Side-chain changes in a minibinder against a Chloroflexota N-acetyltransferase

The target was an N-acetyltransferase from Chloroflexota, possibly a single domain of it.

Target sequence: MLEIRPATFEEILNLRHEVLRAGRPLESAYYPGDESGAGAHWGAWSGGELAACVSLYTVEGPSTQLRGAATAPQWRNRGIGEALMRTAIAAWWADTSAPRDLWCNARVAAITLYERLGFIPEGERFEFPQVGPHQRMRWVAP

Starting binder sequence: MSRYEELARELVRVAAENPELAQFLGMVVERLARLSEREFERFWRLFESGDVSSEDLFTDLILYFMGDDDLER

The two are predicted to dock like this:
Amino acid sequence: MLEIRPATFEEILNLRHEVLRAGRPLESAYYPGDESGAGAHWGAWSGGELAACVSLYTVEGPSTQLRGAATAPQWRNRGIGEALMRTAIAAWWADTSAPRDLWCNARVAAITLYERLGFIPEGERFEFPQVGPHQRMRWVAP
Amino acid sequence: MSRYEELARELVRVAAENPELAQFLGMVVERLARLSEREFERFWRLFESGDVSSEDLFTDLILYFMGDDDLER
Repeated sequence: MLEIRPATFEEILNLRHEVLRAGRPLESAYYPGDESGAGAHWGAWSGGELAACVSLYTVEGPSTQLRGAATAPQWRNRGIGEALMRTAIAAWWADTSAPRDLWCNARVAAITLYERLGFIPEGERFEFPQVGPHQRMRWVAP
Repeated sequence: MSRYEELARELVRVAAENPELAQFLGMVVERLARLSEREFERFWRLFESGDVSSEDLFTDLILYFMGDDDLER
């Protein structure tokens, strides 16, 4: 059974590190606001195992940035990451105190998934050195 | 020379040798100056220890400030 719920930074840190920062120090998986407790983290659990995570941050603008979306290798291609993100986005949208602007820097390989979630490309593609091509995307309310 | 200045000097050196990183230099140096003491200490430790190359540290700072999303399939 899949359980999707808010998570602590401590609950999601190792998965984020393993998927997004493999081979780098654990400290490379900290994002601005994590040490102060400012991030809004979400997890999807299957059978008590964390299968996917994502985080939302209020950043200058003000706007909301979605970061750190990761699915564990053994849980991929099962719709878990998509279900997790739909839940997190719905909760963010329902929170009338949150900044209304939601965006991400999506890896090109994931653009189709973000489009299904309601994101549209914004601007030109760009390269993160050593990581690869990315596309800034903005979420559009239904 | 302050620890901030020492780290910023290394990033300038790396940018001079790596055009793909150079385009981010201004943003990184500006935001590095505005890090909290705790945040700065974390990156300083990586720099001082040599656990990552200066090029990798520069990339880590870019990702820290700009953010990336990756949903492995």

All structures and outcomes described here were computed, and none was measured.

The first mutant carried Asp69Ala in the binder's C-terminal loop. Asp69 had packed against target Leu66, Arg67 and Asn105 and hydrogen-bonded to the target backbone. Predicted binding was essentially unchanged, and the starting design remained the incumbent, the best design so far. Ala69 kept a backbone bond to target Asn105 and added backbone bonds to target Arg107 and Tyr114, which may have offset the lost carboxylate.

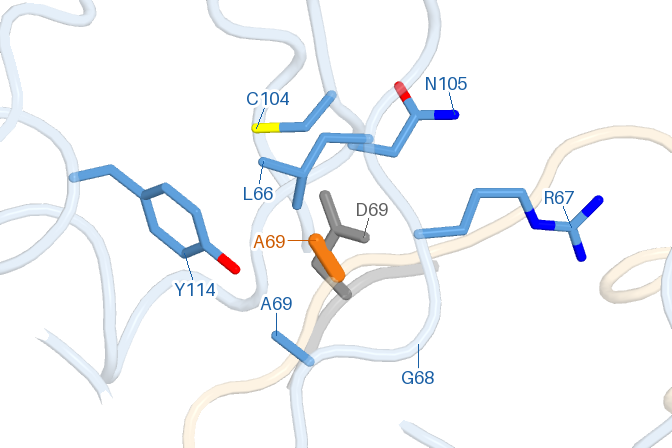
Asp69Ala near target Leu66, Asn105 and Tyr114, with the old side chain gray, the new one orange and target residues blue. Throughout, dashed lines are the polar contacts of just the one model drawn; the text goes by what most predictions agree on, which may be fewer bonds.

The second mutant combined Arg42Asp, Asp68Asn and Leu71Phe. Arg42, in helix 3, had formed a salt bridge with target Glu35, Asp68 had bridged to target Arg21 and Arg107, and Leu71 had lain against target Met85 and Leu113. The calculation disfavored the set. Asp42 put a negative charge beside target Glu35, Asn68 traded its salt bridges for a hydrogen bond to target His134, and Phe71 kept most of the leucine's contacts. Poorer charge pairing was a likely cause, though no change was isolated.

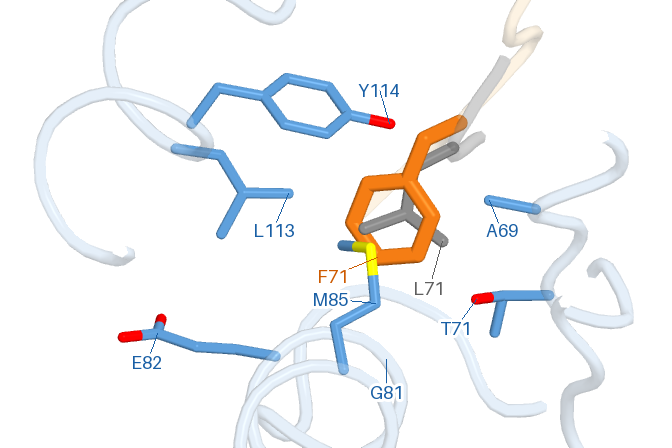
Leu71Phe near target Ala69, Met85 and Leu113.

Arg42Val, Asp69Glu and Leu71Ala altered the arginine paired with target Glu35, the aspartate beside target Asn105 and the leucine against target Met85. Predicted binding was weaker. The complex could not be modelled reliably, so there were no new contacts to explain the loss.

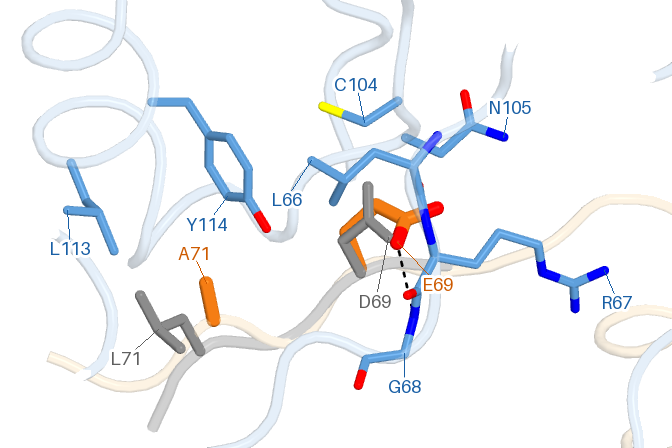
Asp69Glu and Leu71Ala near target Leu66, Asn105 and Leu113.

Arg38Gln, Asp70Glu and Arg73Tyr followed. Arg38 had rested on target Glu35, Asp70 had paired with target Arg107, and Arg73 had only grazed target Arg76 and Asn77. The predicted effect was neutral, and the incumbent stayed. Gln38 and Glu70 reproduced the old contacts, while Tyr73 reached target Leu113. Both acids apparently suited the arginine opposite position 70.

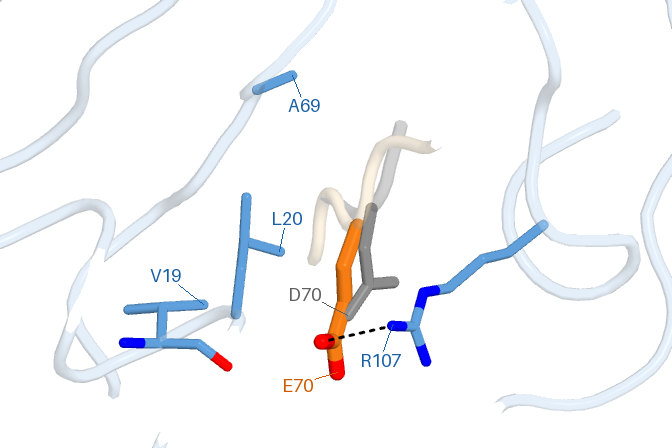
Asp70Glu near target Leu20 and Arg107.

Another mutant joined Glu20Gln in helix 2, Glu39Asn in helix 3 and Ile62Val in helix 4. Glu20 and Ile62 had both contacted target Pro129, Ile62 had also met target Phe128, and Glu39 had lain at the margin near target Pro32. These changes were predicted to destabilize the complex. Its geometry was too uncertain to show why.

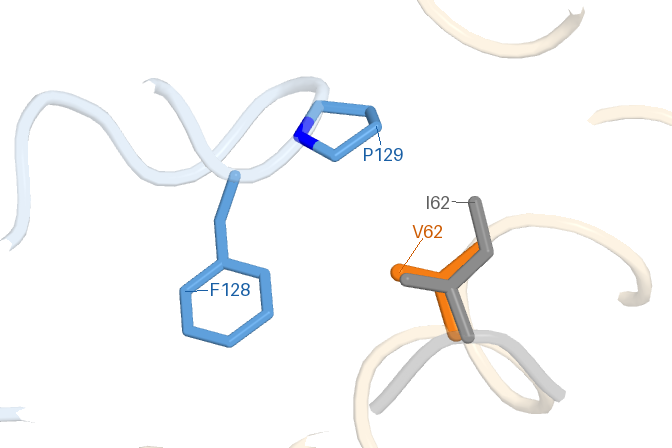
Ile62Val near target Phe128 and Pro129.

Leu46Ile altered a helix 3 residue that had packed against target Pro25. The calculation showed no clear preference, and leucine was retained. Ile46 only brushed target Pro25 and Glu27, suggesting that close packing here contributed little.

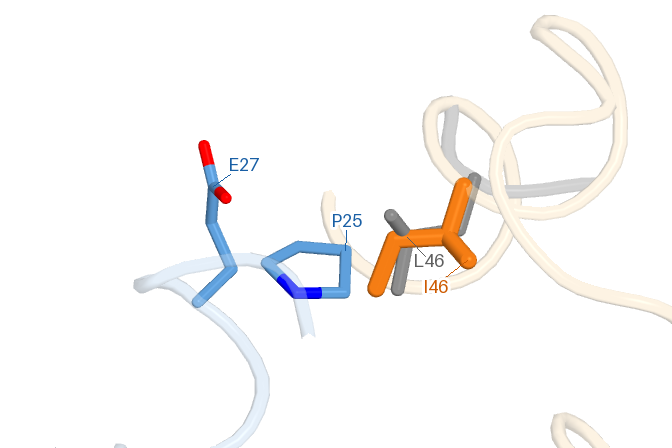
Leu46Ile near target Pro25 and Glu27.

Asp68Glu, Asp69Ala and Glu72Gln were made together in the C-terminal loop. Asp68 had paired with target Arg21 and Arg107, Asp69 had bonded to the backbone of target Arg67 and Gly68, and Glu72 had paired with target Arg76. The mutant was predicted to boost binding and became the incumbent, with all three changes carried forward. Glu68 and Ala69 made backbone-to-backbone hydrogen bonds with target Gly68, Ala69 and Asn105. The binder's alanine also packed against target Cys104 and Tyr114, and Gln72 bonded to target Thr71. The loop seemed to have settled into a better backbone pairing. Since Asp69Ala alone had been neutral, the gain probably required at least one of the other changes.

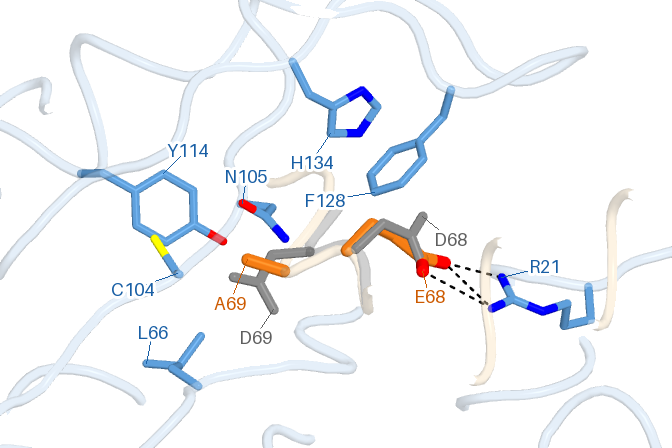
Asp69Ala and Asp68Glu near target Arg21, Asn105, Tyr114 and Phe128.

The next mutant carried Leu21Tyr, Phe24Tyr and Leu71Glu. Leu21 and Phe24, in helix 2, had packed against target Pro129, while Leu71 now lay against target Val19 and Leu20. Predicted binding was much stronger, and this mutant became the incumbent. Both tyrosines kept the proline contact, with Tyr21 adding a hydrogen bond to target Gln130 and Tyr24 one to the backbone of target Glu127. Glu71 stayed against target Val19, and binder Thr59 gained a bond to the backbone of target Pro129. Tyrosine plausibly suited this site because its ring can cover a proline while its hydroxyl reaches polar neighbors, although the credit could not be divided among the changes.

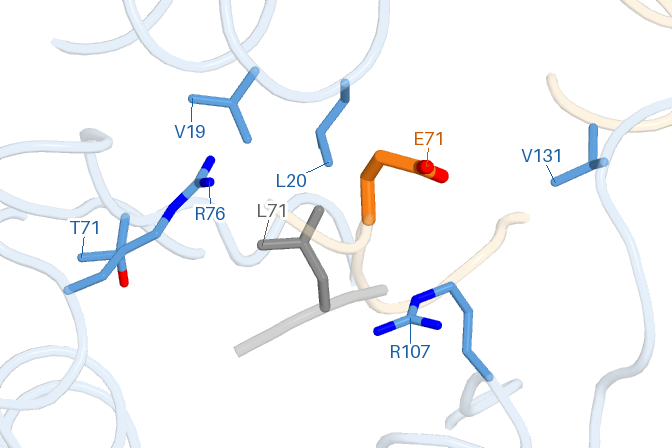
Leu71Glu near target Val19, Leu20 and Arg107.

Glu20Met was then combined with Leu63Trp and Tyr64Leu in helix 4. Glu20 had touched target Pro129, Leu63 had packed against target Phe128 and Val131, and Tyr64 had covered target Tyr30, Tyr31 and Pro32. The calculation strongly disfavored this mutant. Met20 kept the proline contact, but Trp63 faced target Leu20 and Arg21 instead, and Leu64 no longer reached target Tyr30. Both helix 4 residues still bonded through their backbones to target Arg67, so poorer side-chain fit was the likelier cause.

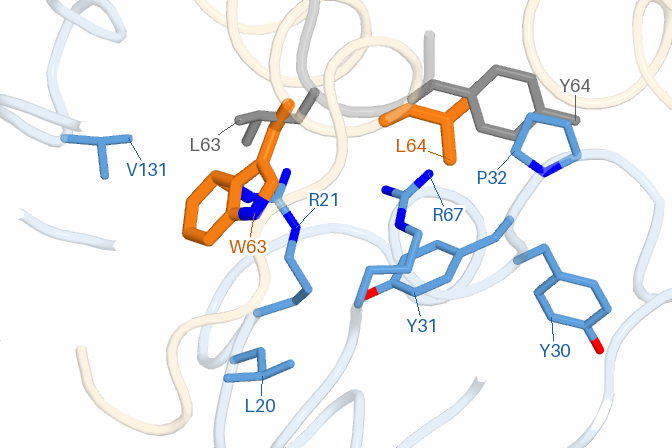
Leu63Trp and Tyr64Leu near target Arg21, Tyr30, Tyr31 and Val131.

Asp60Leu replaced a helix 4 residue that had formed a salt bridge with target Arg24. This single change was predicted to stabilize the complex and was carried into a new incumbent. Leu60 packed against target Arg21, Arg24 and Ser28, and binder Glu68 gained a salt bridge with target Arg67. Arginine has a nonpolar stem as well as a charged tip, and packing against it may have been worth more than the ion pair, particularly as binder Asp56 also paired with target Arg24.

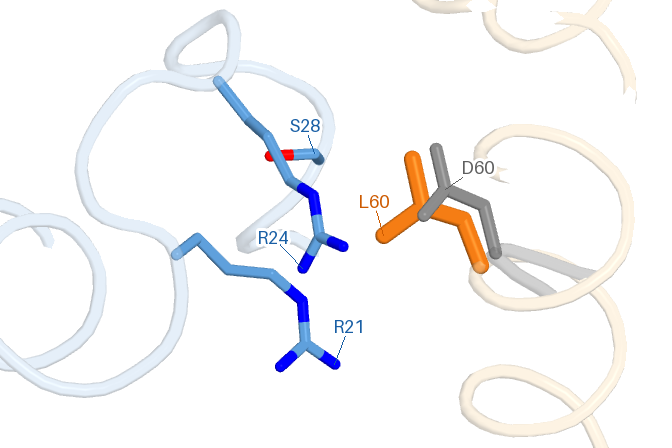
Asp60Leu near target Arg21, Arg24 and Ser28.

Tyr21Val, Leu46Lys and Glu71Asp came next. Tyr21 had rested on target Pro129, Leu46 on target Pro25 and Glu27, and Glu71 had made a backbone bond with target Ala69. The predicted effect was strongly negative. Lys46 and Asp71 formed salt bridges with target Glu27 and Arg107, respectively, and Val21 still touched the proline. However, the backbone bond at position 71 disappeared, as did the bond from binder Thr59 to target Pro129. The new ion pairs apparently could not compensate for these losses and the missing ring.

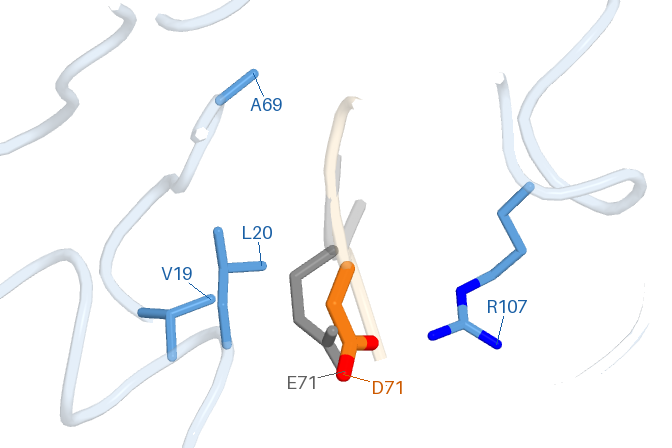
Glu71Asp near target Leu20, Ala69 and Arg107.

Tyr64Gln removed the ring that had packed against target Tyr30, Tyr31 and Pro32. It was predicted to diminish binding. Gln64 hydrogen-bonded to target Arg21 and the backbone of target Tyr30, but of its former packing partners it kept only target Tyr31. Together with the leucine tried earlier, this suggested that the patch needed a broad aromatic surface.

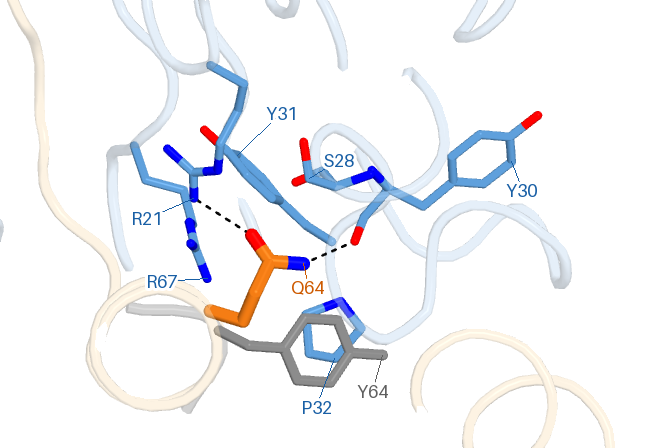
Tyr64Gln near target Arg21, Tyr30, Tyr31 and Pro32.

Ala69Phe enlarged the loop residue that had packed against target Cys104 and Tyr114 and bonded to the backbone of target Gly68, Ala69 and Asn105. Predicted binding was much weaker. Phe69 packed against target Leu66, Arg67, Cys104 and Asn105 but kept only the backbone bond to target Asn105, and binder Glu68 lost its bond to target Gly68. The ring probably pushed the loop out of its close pairing.

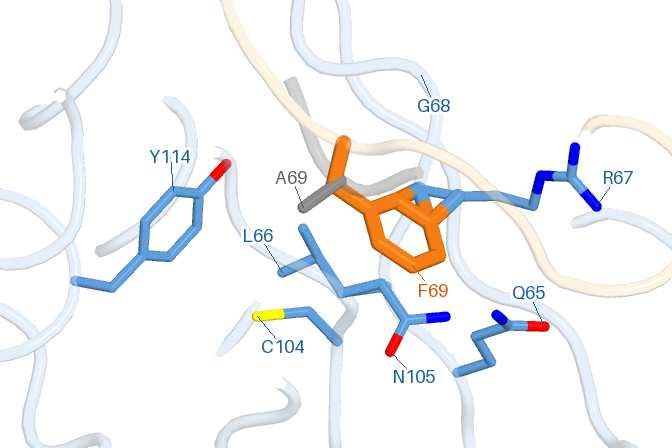
Ala69Phe near target Leu66, Arg67, Cys104 and Asn105.

A further mutant carried Arg38Glu, Asp56Leu and Arg73His. Arg38 and Asp56 had formed salt bridges with target Glu35 and Arg24, respectively, and Arg73 had bonded through its backbone to target Arg107. Predicted binding held level, and the changes were not kept. Glu38 sat near the like charge of target Glu35, Leu56 packed against target Arg24, and His73 met target Ala69 and Leu113. Either the lost bridges mattered little or the new packing balanced them.

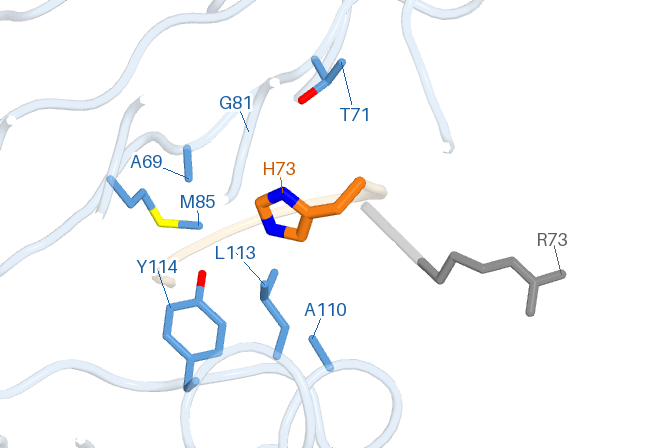
Arg73His near target Ala69 and Leu113, with the old binder laid onto the new pose.

Ala69Thr placed a branched, polar residue where alanine had lain against target Cys104 and Tyr114. The change was disfavored by the calculation. Thr69 packed against target Leu66 and Tyr114 and bonded to target Asn105, but the backbone bonds to target Gly68 and Ala69 were lost. Even modest branching next to the backbone appeared to disturb the pairing.

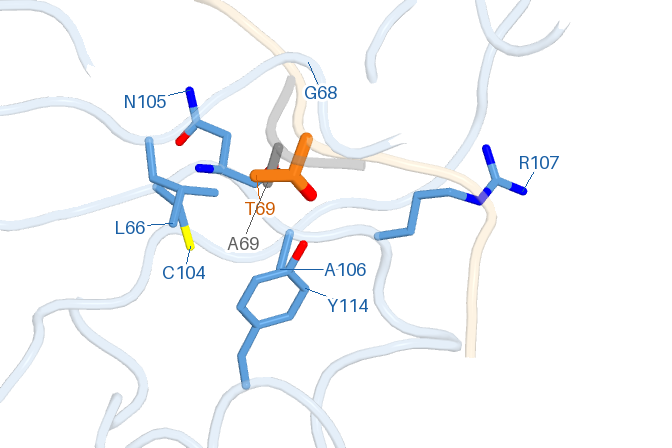
Ala69Thr near target Leu66, Asn105 and Tyr114.

Arg38His replaced the arginine bridged to target Glu35. It was predicted neither to boost nor to diminish binding, and the incumbent stood. His38 hydrogen-bonded to the same glutamate. As mutants with glutamine or glutamate here had also been neutral, the positive charge seemed dispensable.

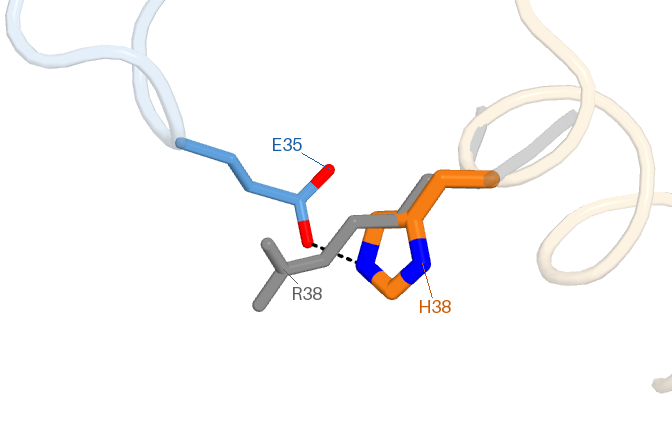
Arg38His beside target Glu35.

Ala69Pro, Asp70Trp and Arg73Lys all fell in the C-terminal loop. Ala69 had paired with the target backbone, Asp70 had made only marginal contact around target Arg107, and Arg73 had bonded to that arginine. The set was predicted to destabilize the complex severely. Pro69 and Trp70 hardly met the target, Lys73 made no consistent contact, and binder Glu68 lost its links to target Arg67 and Gly68. Proline lacks a backbone NH to donate and was a plausible cause, although it was not tested alone.

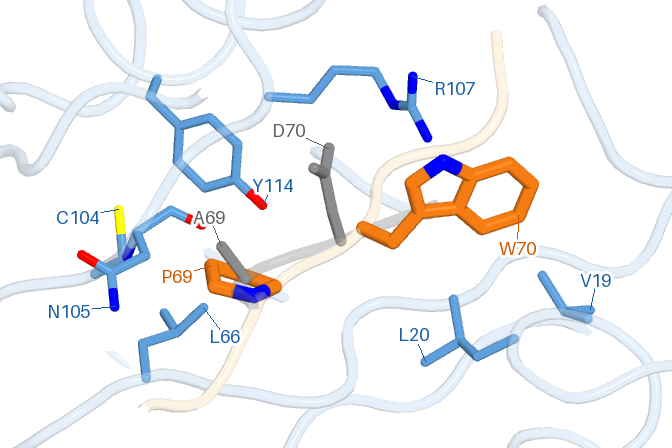
Ala69Pro and Asp70Trp near target Leu20, Asn105, Arg107 and Tyr114.

Glu20Met, now made alone, changed a residue lying against target Pro129. The predicted effect was negligible, and glutamate was retained. Met20 kept the contact, which apparently did not depend on charge. This also pointed to positions 63 and 64 as the source of the large loss when Glu20Met accompanied Leu63Trp and Tyr64Leu.

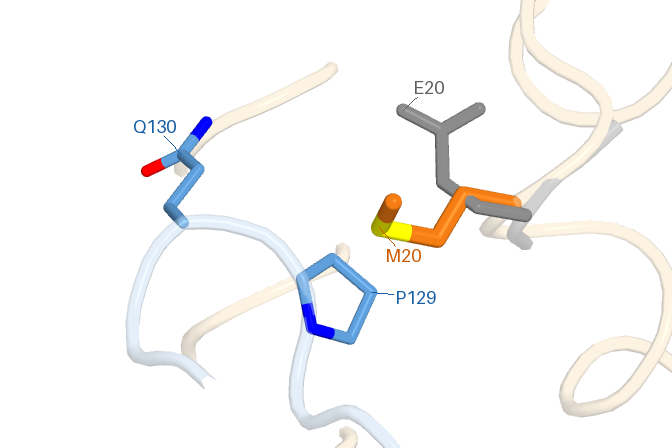
Glu20Met near target Pro129 and Gln130.

Glu39Asp, Thr59Glu and Ile62Val were tested together. Glu39 had skimmed target Pro32, Thr59 had bonded to the backbone of target Pro129, and Ile62 had packed against target Phe128 and Pro129. Predicted binding was weaker, leaving the incumbent in place. Asp39 approached the like charge of target Glu35, Glu59 bonded to the backbone of target Gln130 instead, and Val62 lost the proline. Any of these might have contributed, although Ile62Val had also been part of an earlier disfavored mutant.

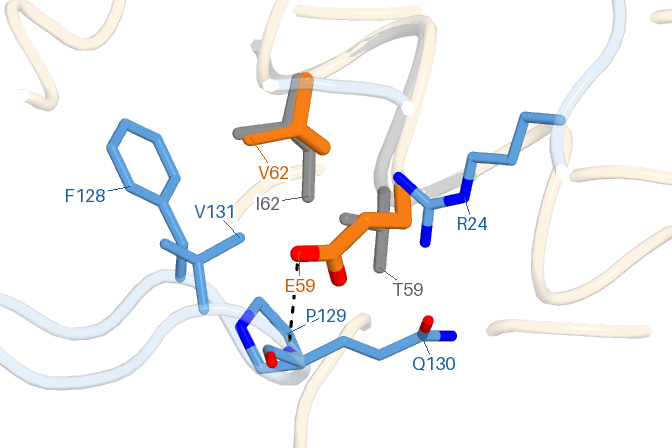
Thr59Glu and Ile62Val near target Phe128, Pro129 and Gln130.

The best design overall was the incumbent established by Asp60Leu, which also carried Leu21Tyr, Phe24Tyr, Asp68Glu, Asp69Ala, Leu71Glu and Glu72Gln. Its interface was modelled with confidence, and its predicted binding was much stronger than that of the starting design.

Final binder sequence: MSRYEELARELVRVAAENPEYAQYLGMVVERLARLSEREFERFWRLFESGDVSSEDLFTLLILYFMGEADEQR

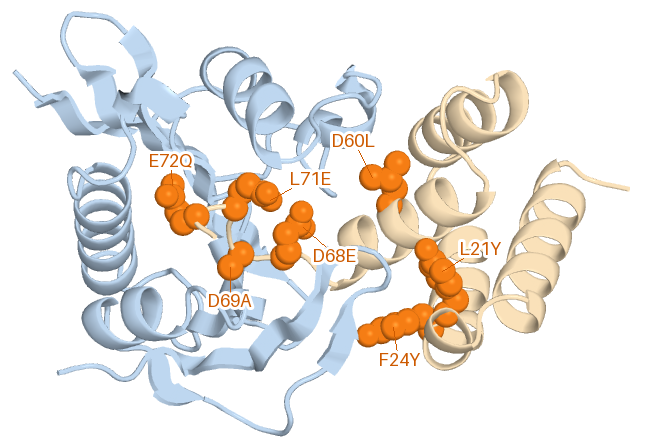
The final complex, with the target pale blue, the binder pale orange and the side chains that differ from the start as orange spheres.

Overall, the predictions favored an interface carried by helix 4, the loop after it and the helix 2 face against target Pro129. Single changes supported leucine over aspartate at binder position 60, against the arginines of the target, and the aromatic Tyr64 over target Tyr30, Tyr31 and Pro32. They also supported alanine at position 69, where the loop paired with the target backbone. Combined changes gave less direct support to Tyr21 and Tyr24 around target Pro129, Ile62 and Leu63 against target Phe128, Glu68 and Glu71 in the loop, and Arg42 opposite target Glu35. Position 38 tolerated varied polar residues, position 20 accepted methionine, and position 46 accepted isoleucine.

The predictions argued against bulky or branched residues and probably proline at position 69, against losing the ring at position 64, and more tentatively against tryptophan at 63 or valine at 62. Added salt bridges or side-chain hydrogen bonds did not rescue mutants that gave up close packing or backbone pairing.